# Refining a minibinder against Stage 0 sporulation protein A

The target was Stage 0 sporulation protein A from Eubacteriales, possibly a single domain of it: MKNMIFDTSAEMTDIYDLLLRLGVTANYIGFFHTAFAVHLAIQEPERLLLVTKCLYPEVAGQYQTNWSCVERNIRMIAEIAWNRSRPFLEELARRPLMDRPKASEFLAILAAYLLPRQYGDT

The starting design was a 70-residue minibinder: SMSALDPVIALAKENPSMGVKLLRQMIEGNDEDDEDPNIIKYSPEDIEMIKRMLEMDDEELDKFLEEYLQ

A model of the two together, with the target as the first chain:
Amino acid sequence: MKNMIFDTSAEMTDIYDLLLRLGVTANYIGFFHTAFAVHLAIQEPERLLLVTKCLYPEVAGQYQTNWSCVERNIRMIAEIAWNRSRPFLEELARRPLMDRPKASEFLAILAAYLLPRQYGDT
Amino acid sequence: SMSALDPVIALAKENPSMGVKLLRQMIEGNDEDDEDPNIIKYSPEDIEMIKRMLEMDDEELDKFLEEYLQ
């Protein structure tokens, strides 16, 4: 069983910073949906295996919307990041990306990047 | 239910530069003649509060956020 980091303020700052550096601005609805989804995925990475059954509905509950809207909003954020900051997105993924990532792939890239940082000793 | 505003205000207390950046971006869409349905629309009361916070210097903002969060 993995230990989870519980300082949500510091974690949320890191998530917001990544989105801003990817060229996504906070006036988009998906900015906050994405940040919360990444937060949940860091807490329990298996949520990324069940995005339509678990992750997106959980985000939808938080923001009083439905899971398909959440998925569309996150997909839009991924497209913005891809179009504006592909080299940085590939740096976060630590591999070349042959196609624009799906919403779930985008979340996985961000969560995986942040998870080692929270465990890492630098 | 919790809105996006409350977490960003709490963040501004702990990381003022990041919080101010987010607050500024949150109101930019409300002033634009943009038909993008993906842009958040905030109440006039929230917009006024954000604008007040963005006009404060660092000392004023820190004190305001401390009171708001308490």

The binder's first two helices lay against a largely hydrophobic patch formed by target Y16, L20, F31 and F32, with T13 and D17 alongside. A binder loop ran beside target N27 to I29, pairing backbone to backbone. All structures here were predicted, and every effect on binding was judged from the computed interface rather than measured.

## Trial 1: V8->F

With V8->F, binding was expected to decrease relative to the starting design, so valine stayed. It had rested against target F32 from the first helix, and the variant could not be placed reliably. A second aromatic ring may have been too bulky there.

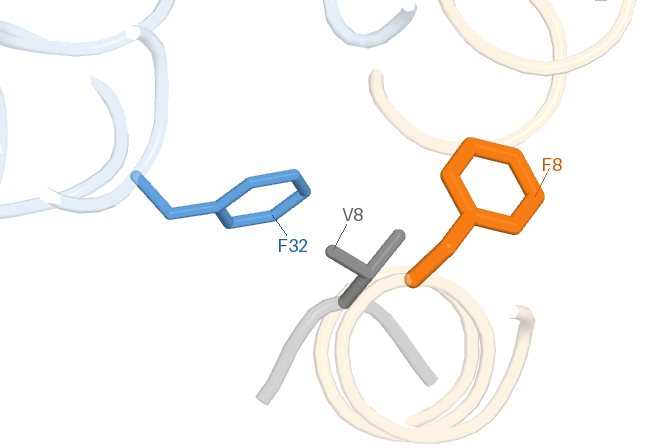
V8->F beside target F32, with the old side chain in gray, the new in orange and the target residue in blue. These views use one predicted model apiece and draw its polar contacts as dashes; the text goes by what most predictions agree on, which may be fewer bonds.

## Trial 2: Q25->M

Putting Q25->M into the binder lowered predicted affinity, and the change was dropped. This second-helix glutamine had touched target T25 and hydrogen-bonded to the backbone of target A26. Methionine lacks the amide, a plausible cause, although the variant's placement was too uncertain to confirm it.

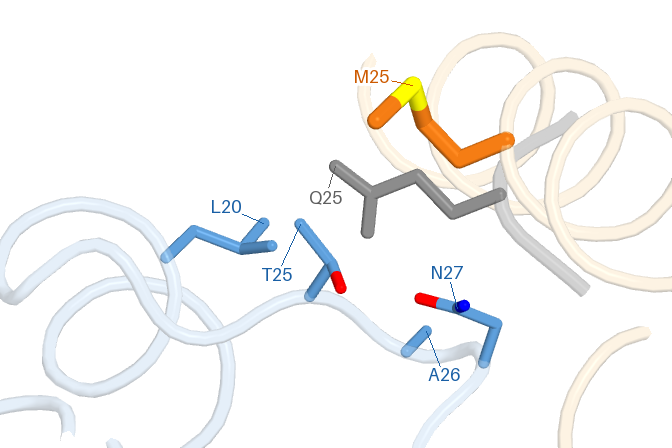
Q25->M overlaid on the earlier pose, with target L20, T25, A26 and N27.

## Trial 3: K13->R + N38->A

Once K13->R + N38->A was introduced, the binder was modelled as tighter and became the working design. Position 13 made no lasting target contact with either side chain. In the loop, A38 preserved asparagine's backbone bond to target I29 and its packing against target M76, suggesting that the amide was dispensable. Elsewhere, binder P7 met target F6 and binder E14 hydrogen-bonded to target T8. Neither change could be credited alone.

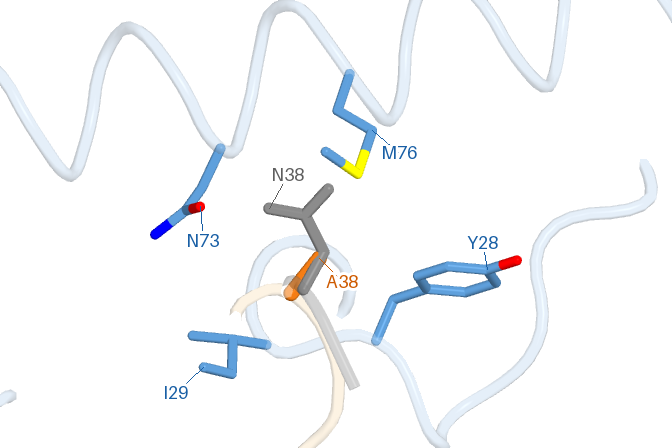
N38->A with target Y28, I29, N73 and M76.

## Trial 4: M18->L

The M18->L variant was expected to bind less well than the working design and was set aside. From the second helix, methionine had reached target D17 and L20. Leucine is shorter and branched, but with no dependable arrangement of the complex, the contacts could not explain the loss.

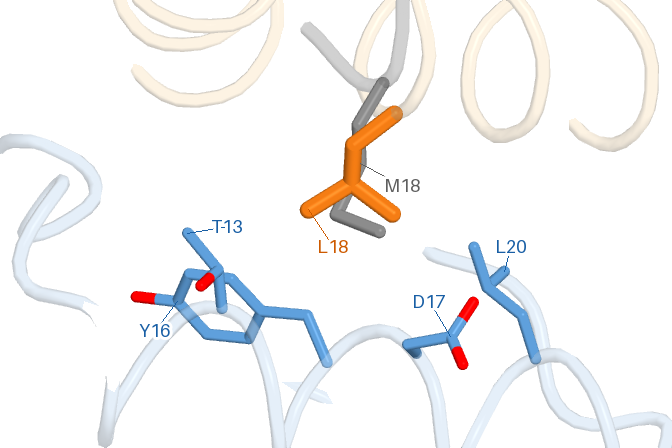
M18->L with target T13, Y16, D17 and L20.

## Trial 5: D6->W + L69->W

Computed affinity fell when D6->W + L69->W went in, and neither was kept. Binder D6, in the first helix, had only grazed target K2 and M4, while L69, near the binder's C terminus, had no regular partner. The variant's position on the target was uncertain, and either bulky tryptophan could have been responsible.

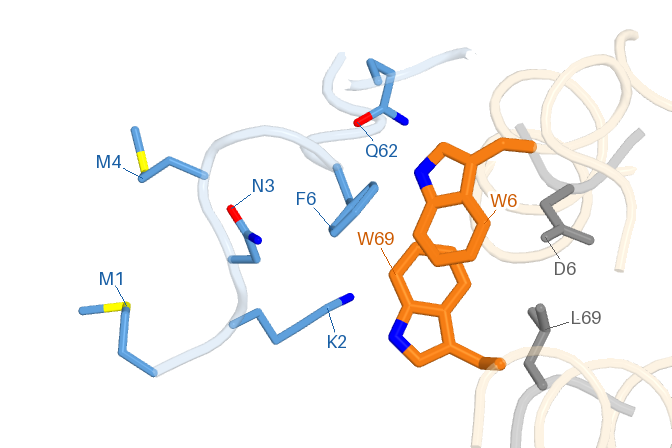
D6->W + L69->W with target M1 to M4, F6 and Q62.

## Trial 6: G29->Q

G29->Q made a weaker binder in the prediction, so glycine remained. It sat in the second helix, just brushing target N27. The variant gave no trustworthy pose; possibly a full side chain crowded the approach to that target loop.

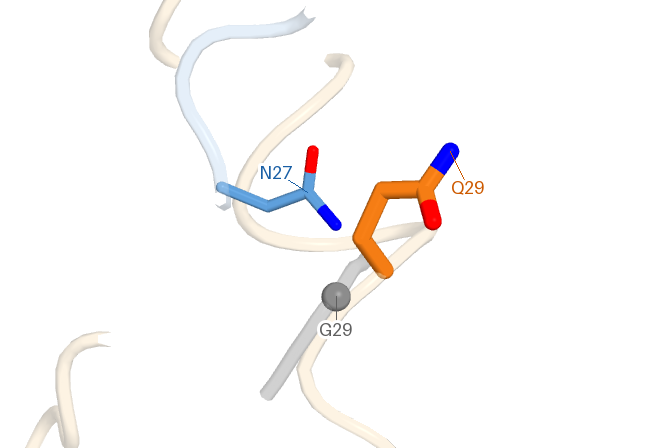
G29->Q superimposed on the earlier pose, beside target N27.

## Trial 7: M26->L

For M26->L, binding was predicted to decrease, and the working design stood. The second-helix methionine had lain against target A26 and F32, whereas the variant could not be positioned with confidence. Since leucine is also hydrophobic, shape seemed a likelier cause than polarity.

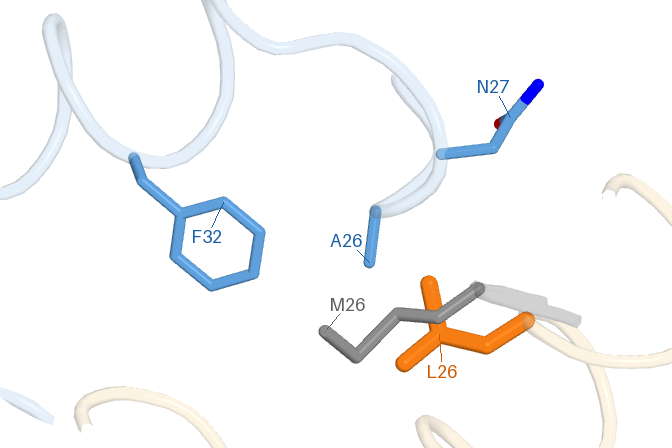
M26->L laid over the earlier pose, with target A26, N27 and F32.

## Trial 8: P7->A

Putting in P7->A raised predicted affinity, and the change was carried forward. Proline had contacted target F6, while alanine only skimmed target Y16 and Y63. Around it, binder S1 gained a hydrogen bond to target Q64, binder L11 reached target T13, and binder E14 traded target T8 for S9. Alanine generally suits a helix better than proline and may have let the first helix settle differently.

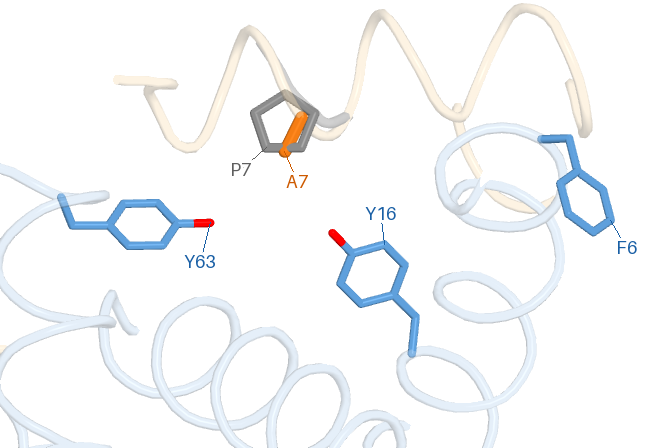
P7->A with target F6, Y16 and Y63.

## Trial 9: L11->A + L22->M

With L11->A + L22->M, the modelled binder became tighter, and both changes were kept. In the first helix, A11 retained target Y16 but gave up T13. In the second, M22 held leucine's contacts with target Y16, L20, A26 and F31 and added F32.

Binder A7 also gained target F32, and binder M18 gained target T13 and Y16, while binder K21, Q25 and M26 lost packing against target L20, A26 and F32, respectively. A smaller residue paired with a longer, flexible one may have reseated the helices over the aromatic patch, though their contributions were not separated.

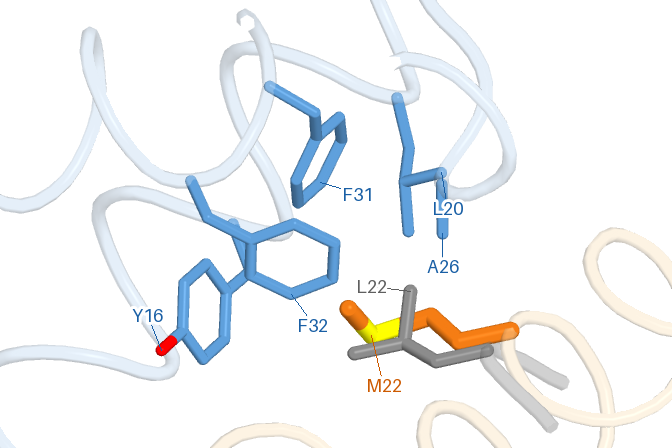
L22->M with target Y16, L20, A26, F31 and F32.

## Trial 10: S1->G + E14->K

Binding was expected to stay about level with S1->G + E14->K, which was not adopted. Glycine lost the terminal serine's hydrogen bond to target Q64. In the first helix, glutamate's packing against target S9 and T13 gave way to glancing lysine contacts with target F6, S9, A10 and T13. Neither original interaction appeared essential.

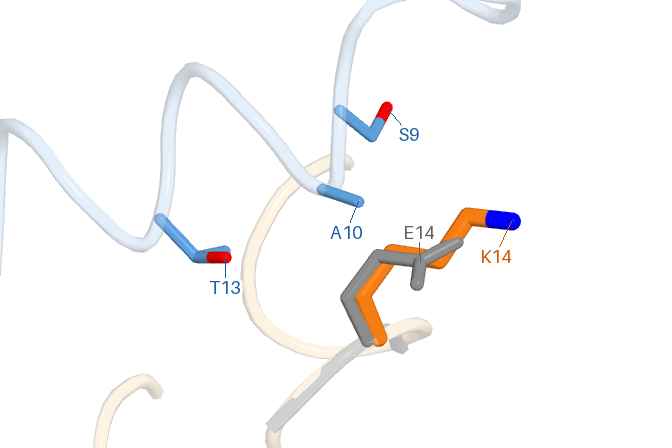
E14->K with target S9, A10 and T13.

## Trial 11: S3->T + S17->E

When S3->T + S17->E went in, computed affinity held, and both serines stayed. Neither had engaged the target steadily. Threonine in the binder's opening loop merely brushed target Y63, and glutamate in the second helix found no partner, consistent with peripheral positions.

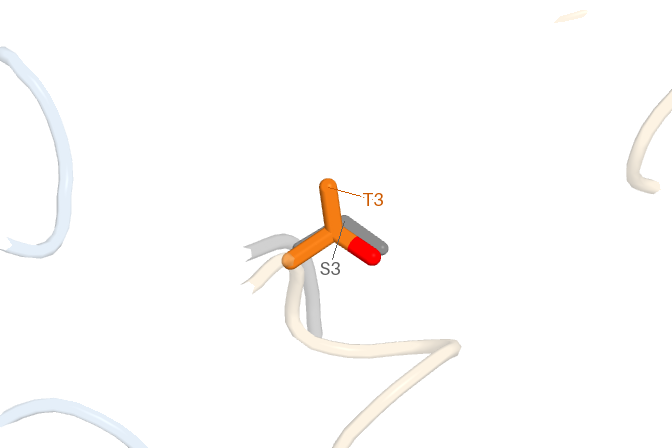
S3->T, with no target residue near enough to draw.

## Trial 12: A10->M + E14->R

A10->M + E14->R left the binder neither tighter nor weaker in the prediction and was not retained. Both lay in the first helix. Methionine lost alanine's faint contact with target F6 and S9, while arginine kept target T13, left S9 and formed a salt bridge with target D7. Such bridges often contribute little when water competes for the charges, which may have applied here.

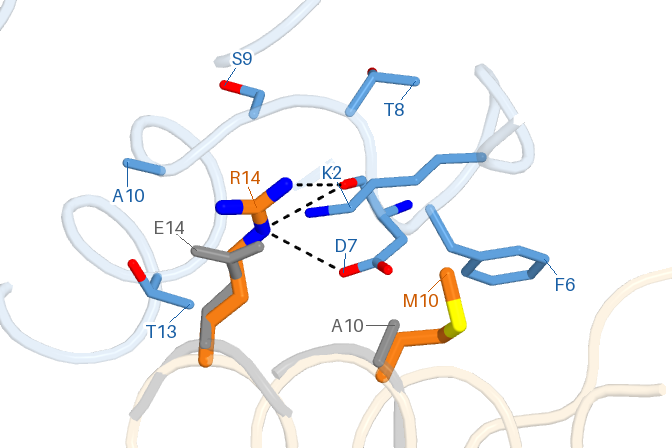
A10->M + E14->R with target residues including F6, D7, S9 and T13.

## Trial 13: M26->I

With M26->I, binding was expected to increase, and this became the working design. Isoleucine still contacted target A26, and its backbone now hydrogen-bonded to target N27. Binder Y42 gained a hydrogen bond to the target A26 backbone as binder Q25 lost its own. Binder N15 reached target T13, while binder M22 released target A26 and F32.

Isoleucine branches closer to the backbone than leucine, which may have suited this target loop better. Leucine had been tried in an earlier design, however, so the comparison was imperfect.

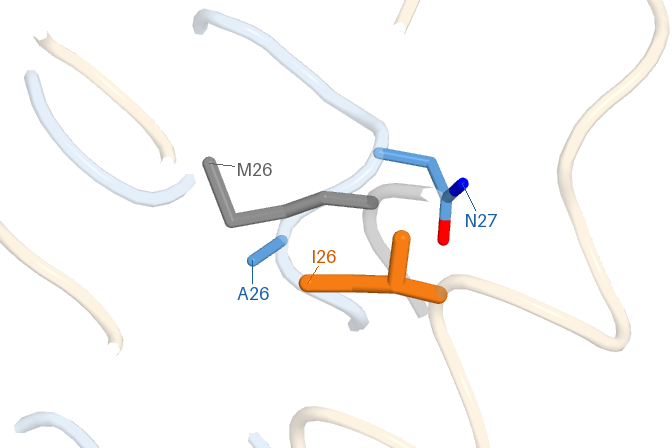
M26->I with target A26 and N27.

## Trial 14: M18->L + L69->F

Predicted affinity rose with M18->L + L69->F, and both were carried forward. L18 kept target T13 and D17 but lost methionine's contacts with target Y16 and L20. Where binder L69 had grazed target N3, F69 lay against target F6.

That aromatic pairing was an attractive explanation, since M18->L alone had fared worse in trial 4. But the binder had changed in between, so phenylalanine could not be given sole credit.

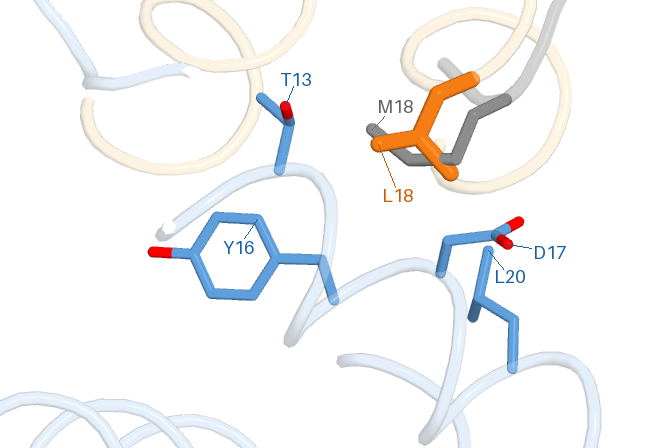
M18->L alongside target T13, Y16, D17 and L20.

## Trial 15: D58->P

Introducing D58->P made the modelled binder neither stronger nor weaker, and aspartate stayed. This fourth-helix position had no persistent target contact before or after, which probably explained the tolerance.

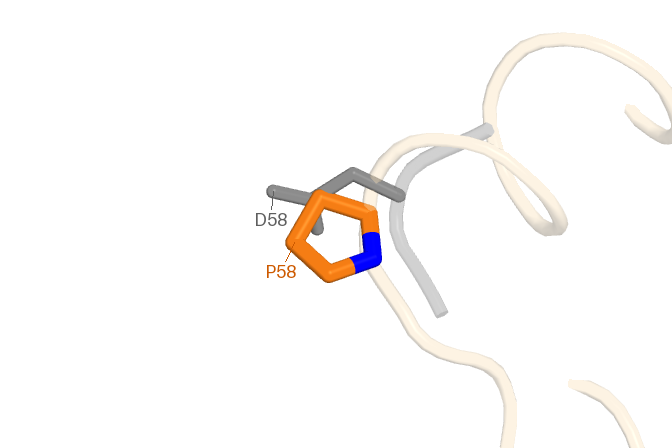
D58->P, with no target residue within drawing distance.

## Trial 16: S3->T

With S3->T alone, binding was expected to remain level, so the working design was unchanged. Neither small hydroxyl side chain engaged the target consistently from the opening loop, in line with trial 11.

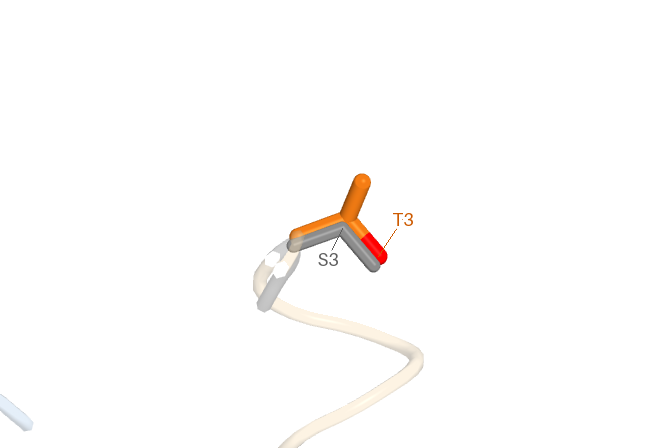
S3->T, with no target residue close enough to show.

## Trial 17: A10->L + E35->P

Computed affinity held when A10->L + E35->P was added, and the pair was left out. Alanine had lightly touched target I5 and T8, whereas leucine made no steady contact; nor did binder loop position 35 in either form. Binder F69 also lost target F6, a reason for caution about that contact's importance.

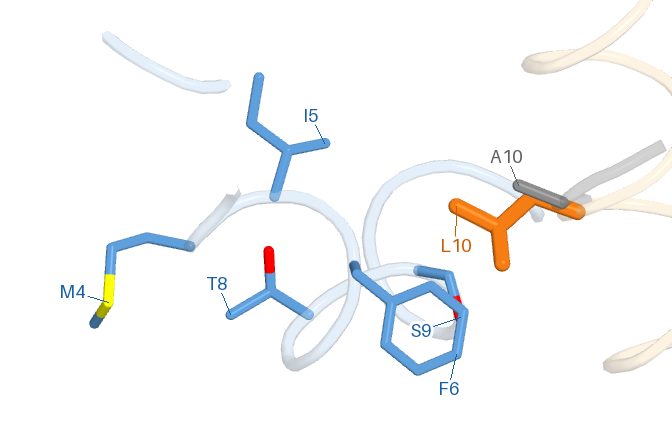
A10->L with target M4, I5, F6, T8 and S9.

## Trial 18: M2->W + I40->T

Once M2->W + I40->T was introduced, the binder was predicted to be weaker, and both were discarded. Tryptophan in the opening loop kept target I5 and added Q62. Threonine preserved the backbone pairing with target N27 and hydrogen-bonded to the target I29 backbone, but lost isoleucine's packing against target N27, Y28, I29 and F32.

Binder I26 and Y42 lost their hydrogen bonds, binder Q25 regained its own, and binder M22 shifted from target L20 to A26 and F32. Losing hydrophobic bulk at loop position 40 was a plausible cause, though it was not tested alone.

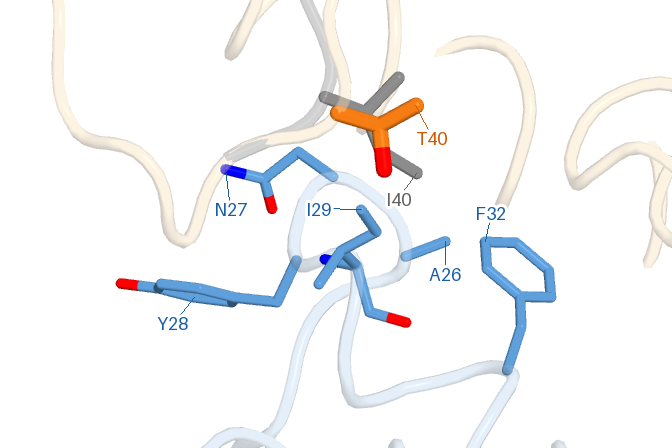
I40->T with target A26, N27, Y28, I29 and F32.

## The final design and what the target wants

The best design came from trial 14 and was predicted to bind far better than the start. It carried P7->A + L11->A + K13->R + M18->L + L22->M + M26->I + N38->A + L69->F.

Its sequence was: SMSALDAVIAAARENPSLGVKMLRQIIEGNDEDDEDPAIIKYSPEDIEMIKRMLEMDDEELDKFLEEYFQ

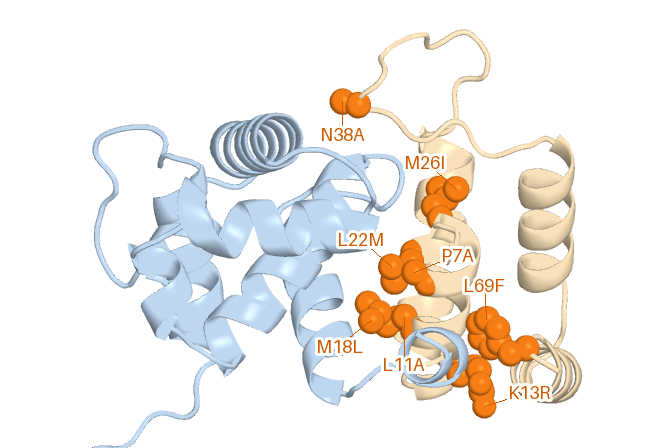
The final complex, with the target in pale blue, the binder in pale orange and side chains that differ from the start as orange spheres.

The predictions favored small hydrophobic residues on the binder's first helix: A4, A7 and V8 against target F32, and A11 against target Y16. On the second helix they favored flexible M22 over target Y16, L20 and F31, with polar Q25 and branched I26 beside target T25 to N27. Binder L18 covered target T13 and D17, and binder K21 formed a salt bridge with that aspartate. In the loop, binder A38 and I40 paired with the target backbone, while binder I39 and I40 supplied hydrophobic packing and Y42 a hydrogen bond.

The predictions disfavored an aromatic ring at binder position 8, methionine at 25, leucine at 26, glutamine in place of G29 and, less certainly, a small polar residue at 40. Changes at binder positions 3, 10, 14 and 58 made little difference. Overall, they favored a close fit to the aromatic patch and its adjoining loop over added bulk or altered charge at the rim.